# Fitting a nanobody to an archaeal GRAM domain

The surface this nanobody covers combines exposed tyrosine, methionine and arginine side chains with accessible backbone, spread over strands, loops and short stretches of helix. It belongs to a GRAM domain-containing protein from Archaea.

Target sequence: MAKEVQKDPVLGEIKGKMPLYKNGLDMSGDIILCEEGLIVRAEGNTLKVPFRYVQMLEKASDMPLGKVGVEFEAYDQMGEKHYFSFGMSEQHFKTLKKAIGK

Starting nanobody: DVQLVESGGGLVQAGGSLGLSCAASGTDFELGLFGWYRQAPGKQREMVATSDSGIPAYYADSAKGRFTISRDNAKNTVYLQMNSLKPEDTAVYYCNYLDLSSRGDAERYWGQGTQVTVSS

Modelled complex:
């Protein structure tokens, strides 16, 4: 059978999944990279964030094992602003920065 | 200067329909997030529906299936079509614009509101 392309009804085709970490070692969520934006699952929340709604995506620290600490701020579809702090691989951070046009 | 002017409010019987308009000026109409919010007496303001170019509209659970947000980019106008109205829809309805054209601190703007009263 042909592999089915996964698609979010708001943000379009799913391109990849990027794990998030807290306290250096604990997986604490993920970001799903989509055609038109991000699905952010962190701190018990799930947000759908078009790329233009991202207000801040900045490296805040170096972490062991090729990870970086990241500060993230964005609006959701309801017009509410959210702020998250998390770890992710440096490779995923660079991919994410490129995707949002920063 | 951003200005949002709502119109179309009024008195309507339960089960009826009403169309609201928000004429926008001074906005980047195609790059911002527009929304309809409402505030009933003694309650906090709540989102009803939002619209942004290029993604589907978003609706509060209380509005799904009854209300439709739409826009006319040529007229810089956002609409809210309200059907199957109930007394609990009685509120002042506000147009809102979230200016997302500059990264960093986005700015939010409100209209003056238009009263919708649904009688039983």
């Amino acid at each position: 059978m042909a592999k089915e392309v996964q698609k979010d009804p708001v943000l379009g085709e799913i391109k990849g999944k990027m794990p998030l970490y807290k306290n250096g070692l604990d997986m604490s969520g993920d970001i799903i990279l989509c055609e038109e934006g991000l699905i952010v699952r962190a701190e018990g929340n799930t947000l759908k964030v078009p790329f233009r709604y991202v207000q801040m995506l900045e490296k805040a620290s170096d972490m062991p094992l090729g990870k970086v600490g990241v500060e993230f701020e964005a609006y959701d579809q309801m017009g509410e602003k959210h702020y998250f702090s998390f770890g992710m691989s440096e490779q995923h951070f660079k991919t994410l920065k490129k995707a949002i046009g920063k | 200067d951003v200005q949002l002017v709502e119109s179309g409010g009024g008195l309507v019987q339960a089960g009826g329909s009403l169309g609201l308009s928000c004429a926008a000026s001074g906005t980047d109409f195609e790059l911002g997030l527009f929304g309809w919010y409402r505030q009933a007496p003694g309650k906090q303001r709540e989102m009803v529906a939002t619209s942004d170019s290029g993604i589907p509209a978003y609706y509060a659970d209380s509005a799904k299936g009854r209300f439709t947000i739409s826009r006319d980019n040529a007229k810089n106008t956002v609409y809210l079509q309200m059907n199957s109205l109930k007394p609990e829809d009685t509120a002042v309805y506000y147009c809102n614009y979230l200016d997302l054209s500059s990264r960093g601190d986005a700015e939010r703007y409100w209209g003056q509101g238009t009263q919708v009263t649904v009688s039983s």

All structures and binding effects here are predicted, not measured. Residues are numbered sequentially along each chain, without an antibody numbering scheme.

The binder's CDR1 lies against target Arg52 and Tyr53. CDR2 reaches from target Val10 to Gln77 and Met78, where the framework joins in, and CDR3 runs past target Gln55 and Tyr75. At each step, a script mutates the running best, and the variant is compared with it.

## CDR3 and its neighbors

Step 1 pairs Y58R with L98Y. Binder Tyr58 rests on target Gln77 and Met78, and binder Leu98 on target Tyr75. Predicted binding is much weaker, and the variant has no reliable docked position. Crowding at 98 or a charge beside the methionine could be responsible.

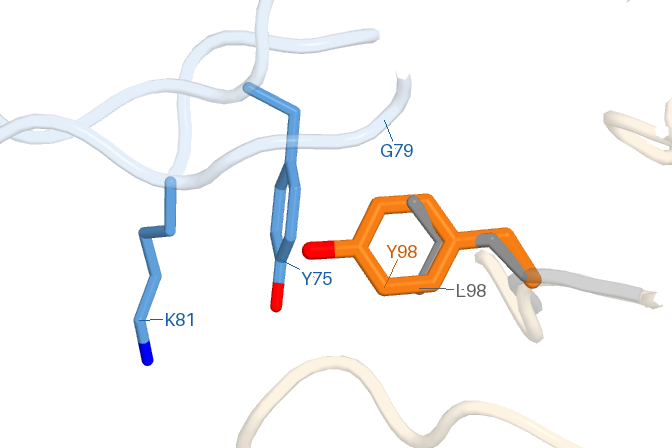
L98Y near target Tyr75, Gly79 and Lys81, with the variant laid onto the earlier pose (old side chain gray, new one orange, target residues blue). Dashes in these pictures mark polar contacts in a single prediction; the text goes by what most predictions agree on, which may be fewer bonds.

Step 2 makes D105H, replacing an aspartate that only grazes target Gln55. The mutation is computed to be favorable, giving a new running best. Histidine makes equally little contact, so the contacts do not explain the gain.

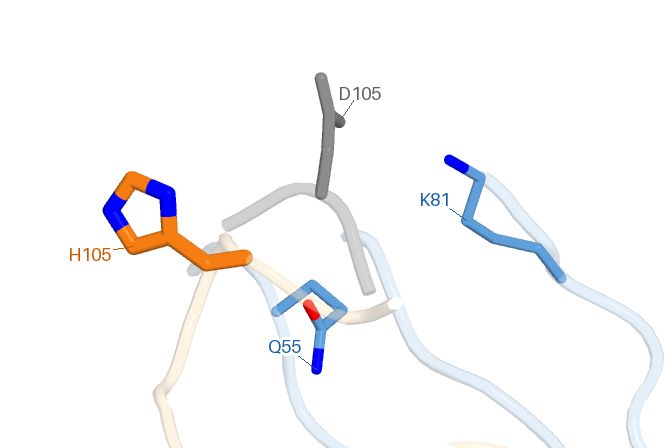
D105H beside target Gln55 and Lys81.

In step 3, A106H replaces an alanine that lies on target Tyr75 and hydrogen-bonds through its backbone to target Gln55. The modelled interface deteriorates sharply. Histidine touches both residues but loses the bond, and binder Arg103 loses its bonds to the backbone of target Phe51 and Val54. The larger side chain probably displaces the loop.

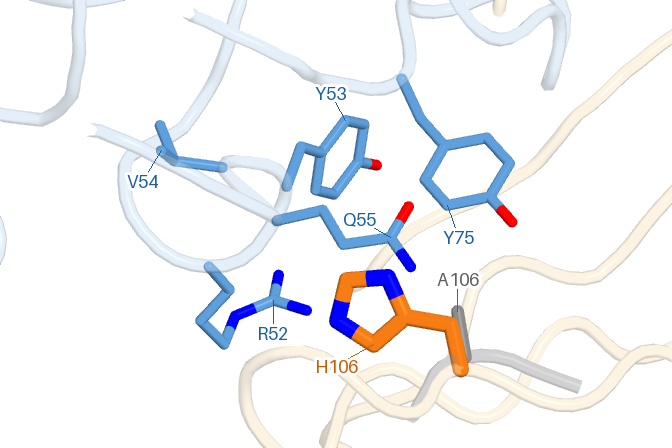
A106H with target Tyr53, Val54, Gln55 and Tyr75.

## Around target Tyr53 and Met78

Step 4 combines L33I and P56H, where the binder's leucine contacts target Tyr53 and its proline contacts target Val10. The variant scores far below the running best. Both replacements keep those partners, but binder Tyr37 loses its hydrogen bond to the backbone of target Met78, and binder Thr50 stops packing there. Either mutation may shift how the nanobody sits.

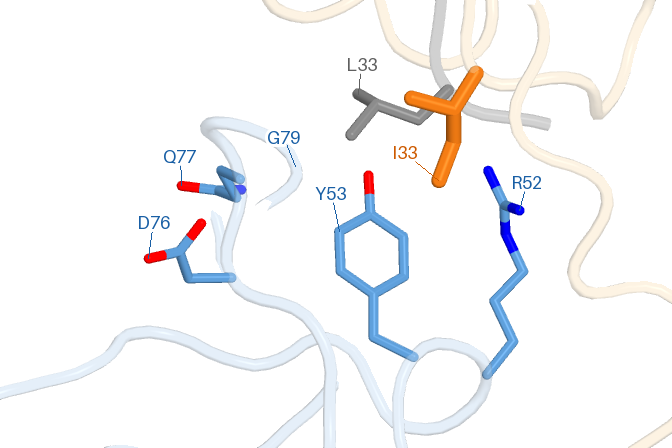
L33I among target Arg52, Tyr53, Asp76 and Gln77.

Step 5 brings Y58F, at the tyrosine covering target Gln77 and Met78, and G104I, at a glycine whose backbone bonds to target Gln55. This design is expected to be a weaker binder. Phenylalanine preserves the packing, whereas Ile104 loses the bond and binder Arg103 lets go of target Phe51. That casts suspicion on G104I, since glycine allows backbone shapes that isoleucine resists.

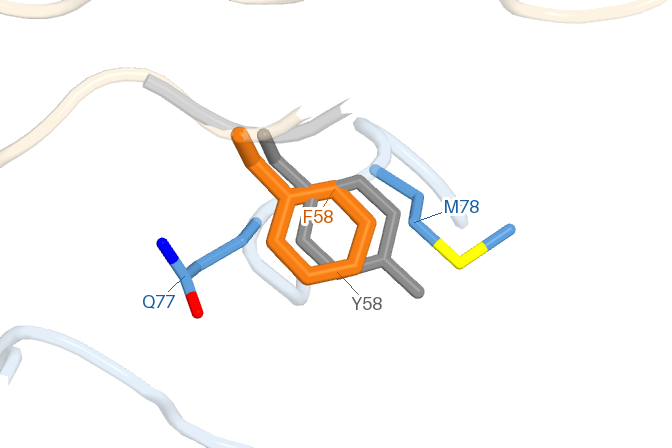
Y58F against target Gln77 and Met78.

Step 6 changes the same tyrosine with Y58N and adds R103I. Binder Arg103 bonds to the backbone of target Phe51, Val54 and Ile100. Predicted binding is far weaker. Asn58 gains a bond to the backbone of target Gln77, but Ile103 merely packs against target Ile100, and binder Tyr37 again loses its bond. A hydrocarbon side chain cannot donate hydrogen bonds to carbonyls as arginine does, which likely contributes.

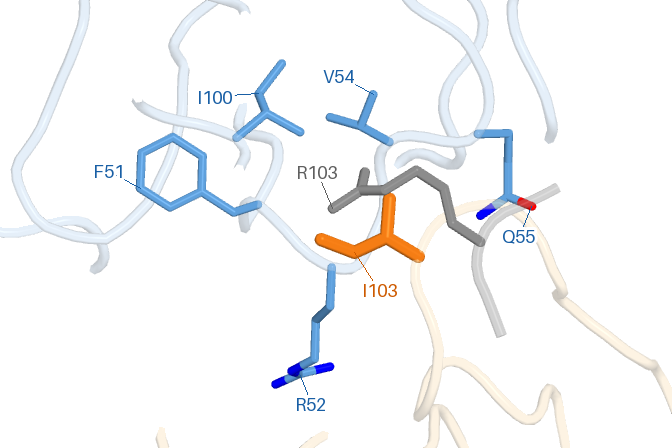
R103I near target Phe51, Val54, Gln55 and Ile100.

## Against target Tyr75

Step 7 tests L100F, at a binder leucine touching target Tyr53 and Tyr75. Predicted binding is essentially unchanged, and the leucine stays. The ring reaches target Arg52 as well, but binder Arg103 loses its bonds to target Phe51 and Val54, so gain and loss may cancel.

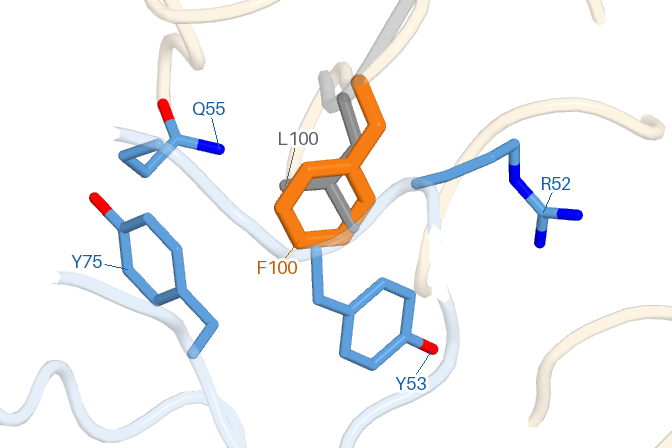
L100F among target Arg52, Tyr53, Gln55 and Tyr75.

Step 8 introduces L98I and E107K. Binder Leu98 leans on target Tyr75, while Glu107 has no lasting partner. The modelled interface improves, and both mutations carry forward. Ile98 also contacts target Gly79, and binder His105 now bonds through its backbone to target Gln55. The branched side chain may seat CDR3 better, though Lys107, still without a partner, could help through its charge.

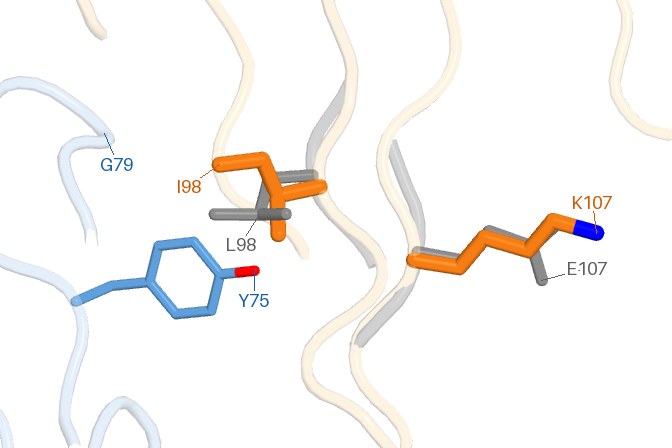
L98I and E107K, with target Tyr75 and Gly79.

## CDR1, CDR2 and the patch by target Pro50

In step 9, D28I alters a binder residue with no steady contact, and I55F one that now touches target Val10 and Gln77. The variant scores above the running best and replaces it. Ile28 makes no steady contact either, but Phe55 settles against target Leu11, Glu36 and Pro50. Covering this largely nonpolar patch plausibly outweighs the loss of binder Asp52's salt bridge and Leu31's backbone bond, both to target Arg52.

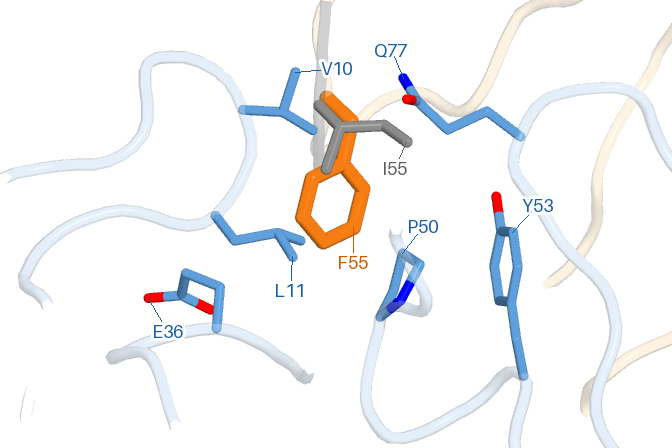
I55F with target Val10, Leu11, Glu36 and Pro50.

Step 10 applies L31F and D52Y. Binder Leu31 lies on target Arg52, and binder Asp52 hydrogen-bonds to target Tyr53. The pair is computed to be unfavorable. Phe31 keeps its contact and Tyr52 spreads over target Pro50, Arg52 and Tyr53, but the bond to Tyr53 disappears, as does binder His105's bond. Extra packing seems a poor substitute.

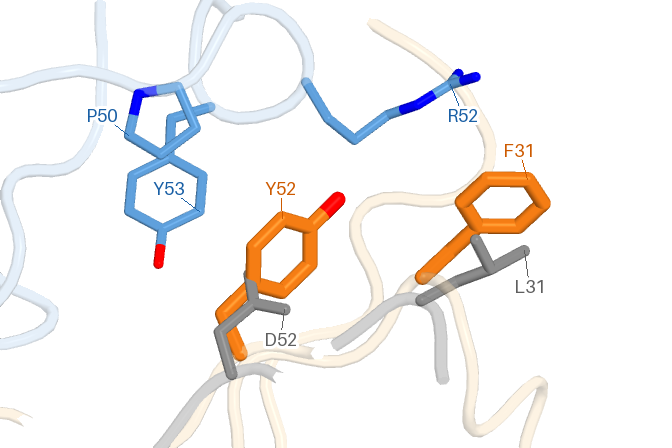
D52Y and L31F beside target Pro50, Arg52 and Tyr53.

Step 11 joins P56F, at the proline on target Val10, with I98H, at the isoleucine on target Tyr75 and Gly79. The result is expected to be a much weaker binder, and its placement is too uncertain to read contacts from. As in step 1, a ring at 98 may fit badly, though losing proline's rigidity could also matter.

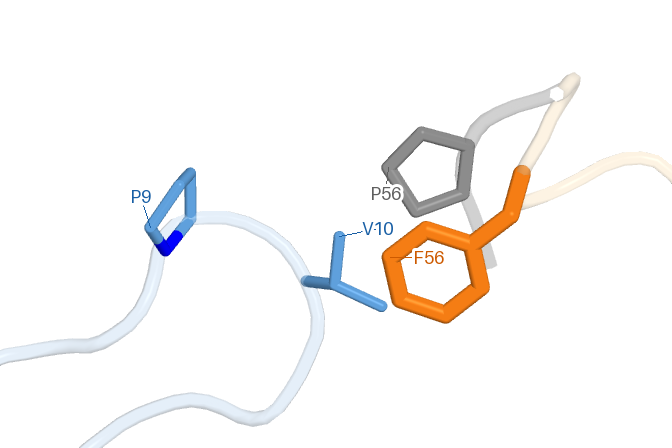
P56F near target Pro9 and Val10, with the variant laid onto the earlier pose.

Step 12 makes E30R and F55Y. Binder Glu30 has no regular partner, while Phe55 covers target Leu11, Glu36 and Pro50. Predicted binding is weaker. Arg30 brushes the like-charged target Arg52, and Tyr55 shifts to target Val10 and Pro50. Binder Asp52 regains its salt bridge, but Tyr37 loses its bond. The added hydroxyl may not suit the patch.

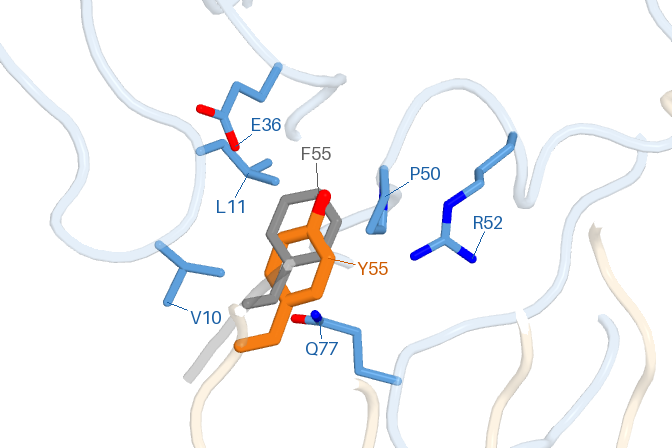
F55Y with target Val10, Leu11, Glu36 and Pro50.

Step 13 changes that phenylalanine with F55V, while I98L restores leucine beside target Tyr75 and Gly79. The design scores below the running best. Valine only skims its neighbors, Leu98 loses target Gly79, and binder His105 loses its bond. Valine is probably too short to span the patch.

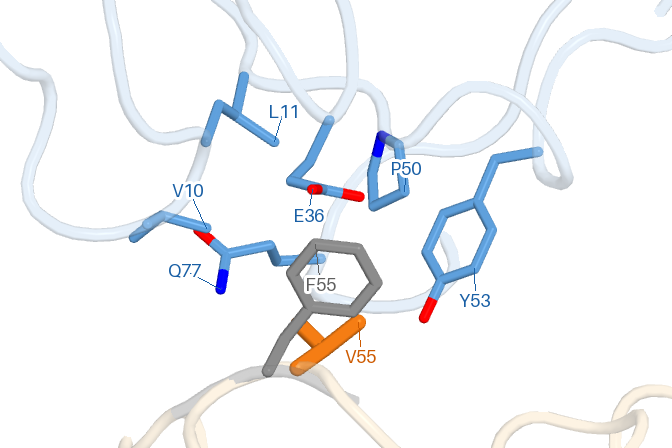
F55V near target Val10, Leu11, Glu36 and Pro50.

Step 14 repeats I98L, this time with F55L at the ring covering target Leu11, Glu36 and Pro50. The modelled interface deteriorates. Leu55 holds only target Pro50, and the same CDR3 contacts vanish. Binder Asp52's salt bridge returns here and in step 13 without rescuing either design. Because both include I98L, the cost of losing the ring cannot be isolated.

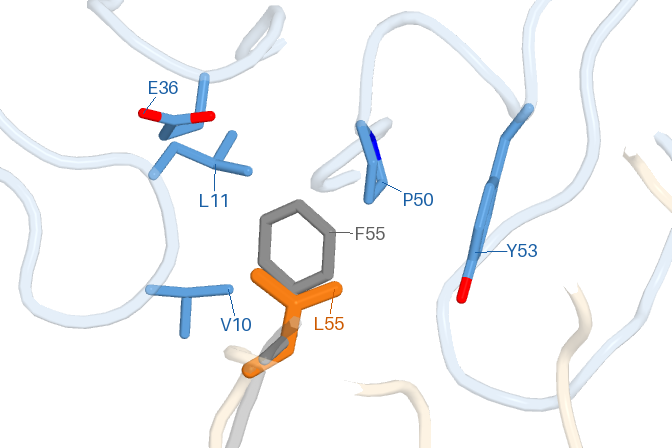
F55L near target Leu11, Glu36, Pro50 and Tyr53.

## The loop from target Gln77 to Gly79

Step 15 revisits L33I, at the leucine on target Tyr53, alongside R108Y, at an arginine bonded to the backbone of target Gly79. The combination is computed to be strongly unfavorable. Ile33 keeps its partner, and Tyr108 trades Gly79 for packing and a hydrogen bond with target Tyr75. Binder Tyr37 loses its bond, as in step 4, hinting that branching near the backbone at 33 disturbs the fit.

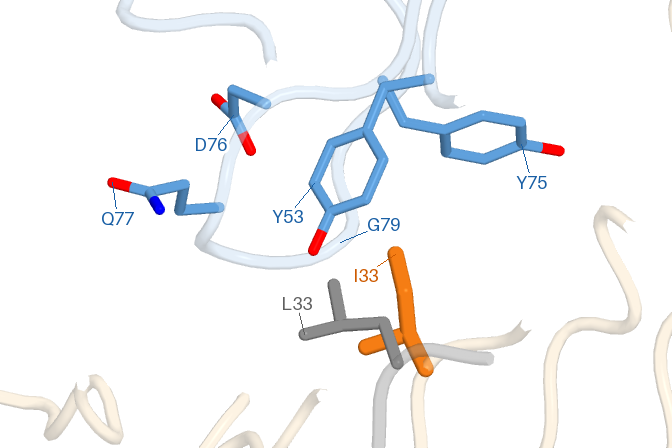
L33I among target Tyr53, Tyr75, Gln77 and Gly79.

Step 16 couples T50Q with A106I. Binder Thr50 bonds to the backbone of target Gln77 and packs against Met78, while binder Ala106 bonds to target Gln55 and touches Tyr75. Predicted binding is much weaker. Gln50 bonds to the backbone of target Met78 instead, and Ile106 loses the Gln55 bond, just as histidine did. Position 106 appears to have little spare room.

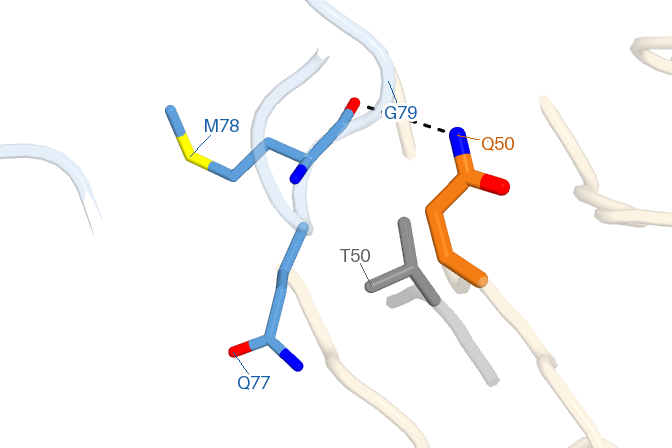
T50Q beside target Gln77, Met78 and Gly79.

## What the target wants

The overall best is the design from step 9, carrying D28I, I55F, L98I, D105H and E107K. Its interface is modelled with confidence, and it is expected to be a much stronger binder than the start.

Final nanobody: DVQLVESGGGLVQAGGSLGLSCAASGTIFELGLFGWYRQAPGKQREMVATSDSGFPAYYADSAKGRFTISRDNAKNTVYLQMNSLKPEDTAVYYCNYIDLSSRGHAKRYWGQGTQVTVSS

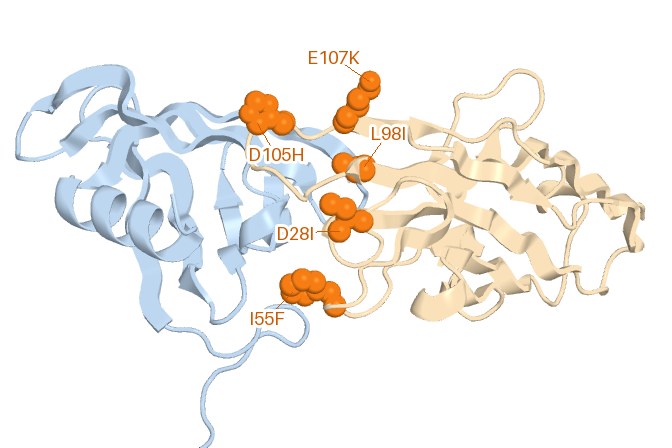
The final complex, with the target pale blue, the binder pale orange and the side chains that differ from the start as orange spheres.

The predictions favor a CDR3 that lies close to target Gln55, bonding through the backbone of binder residues 104 to 106. That goes with glycine at 104, histidine rather than aspartate at 105, and a small alanine at 106. Arginines at binder positions 103 and 108 supply hydrogen bonds to the target's backbone.

For packing, they favor binder Phe55 on the patch around target Leu11 and Pro50, Ile98 on target Tyr75, Leu33 on target Tyr53 and Pro56 on target Val10. Binder position 100 accepts leucine or phenylalanine. Binder Tyr37, Met47, Thr50 and Tyr58 hold the loop around target Met78, and binder Asp52 appears more useful for its bond to target Tyr53 than for its salt bridge.

Most of these preferences come from paired mutations and remain inferences. With that caution, the predictions argue against bulk at binder positions 104 and 106, rings at 98, isoleucine at 33, and trading well-placed hydrogen bonds for more packing.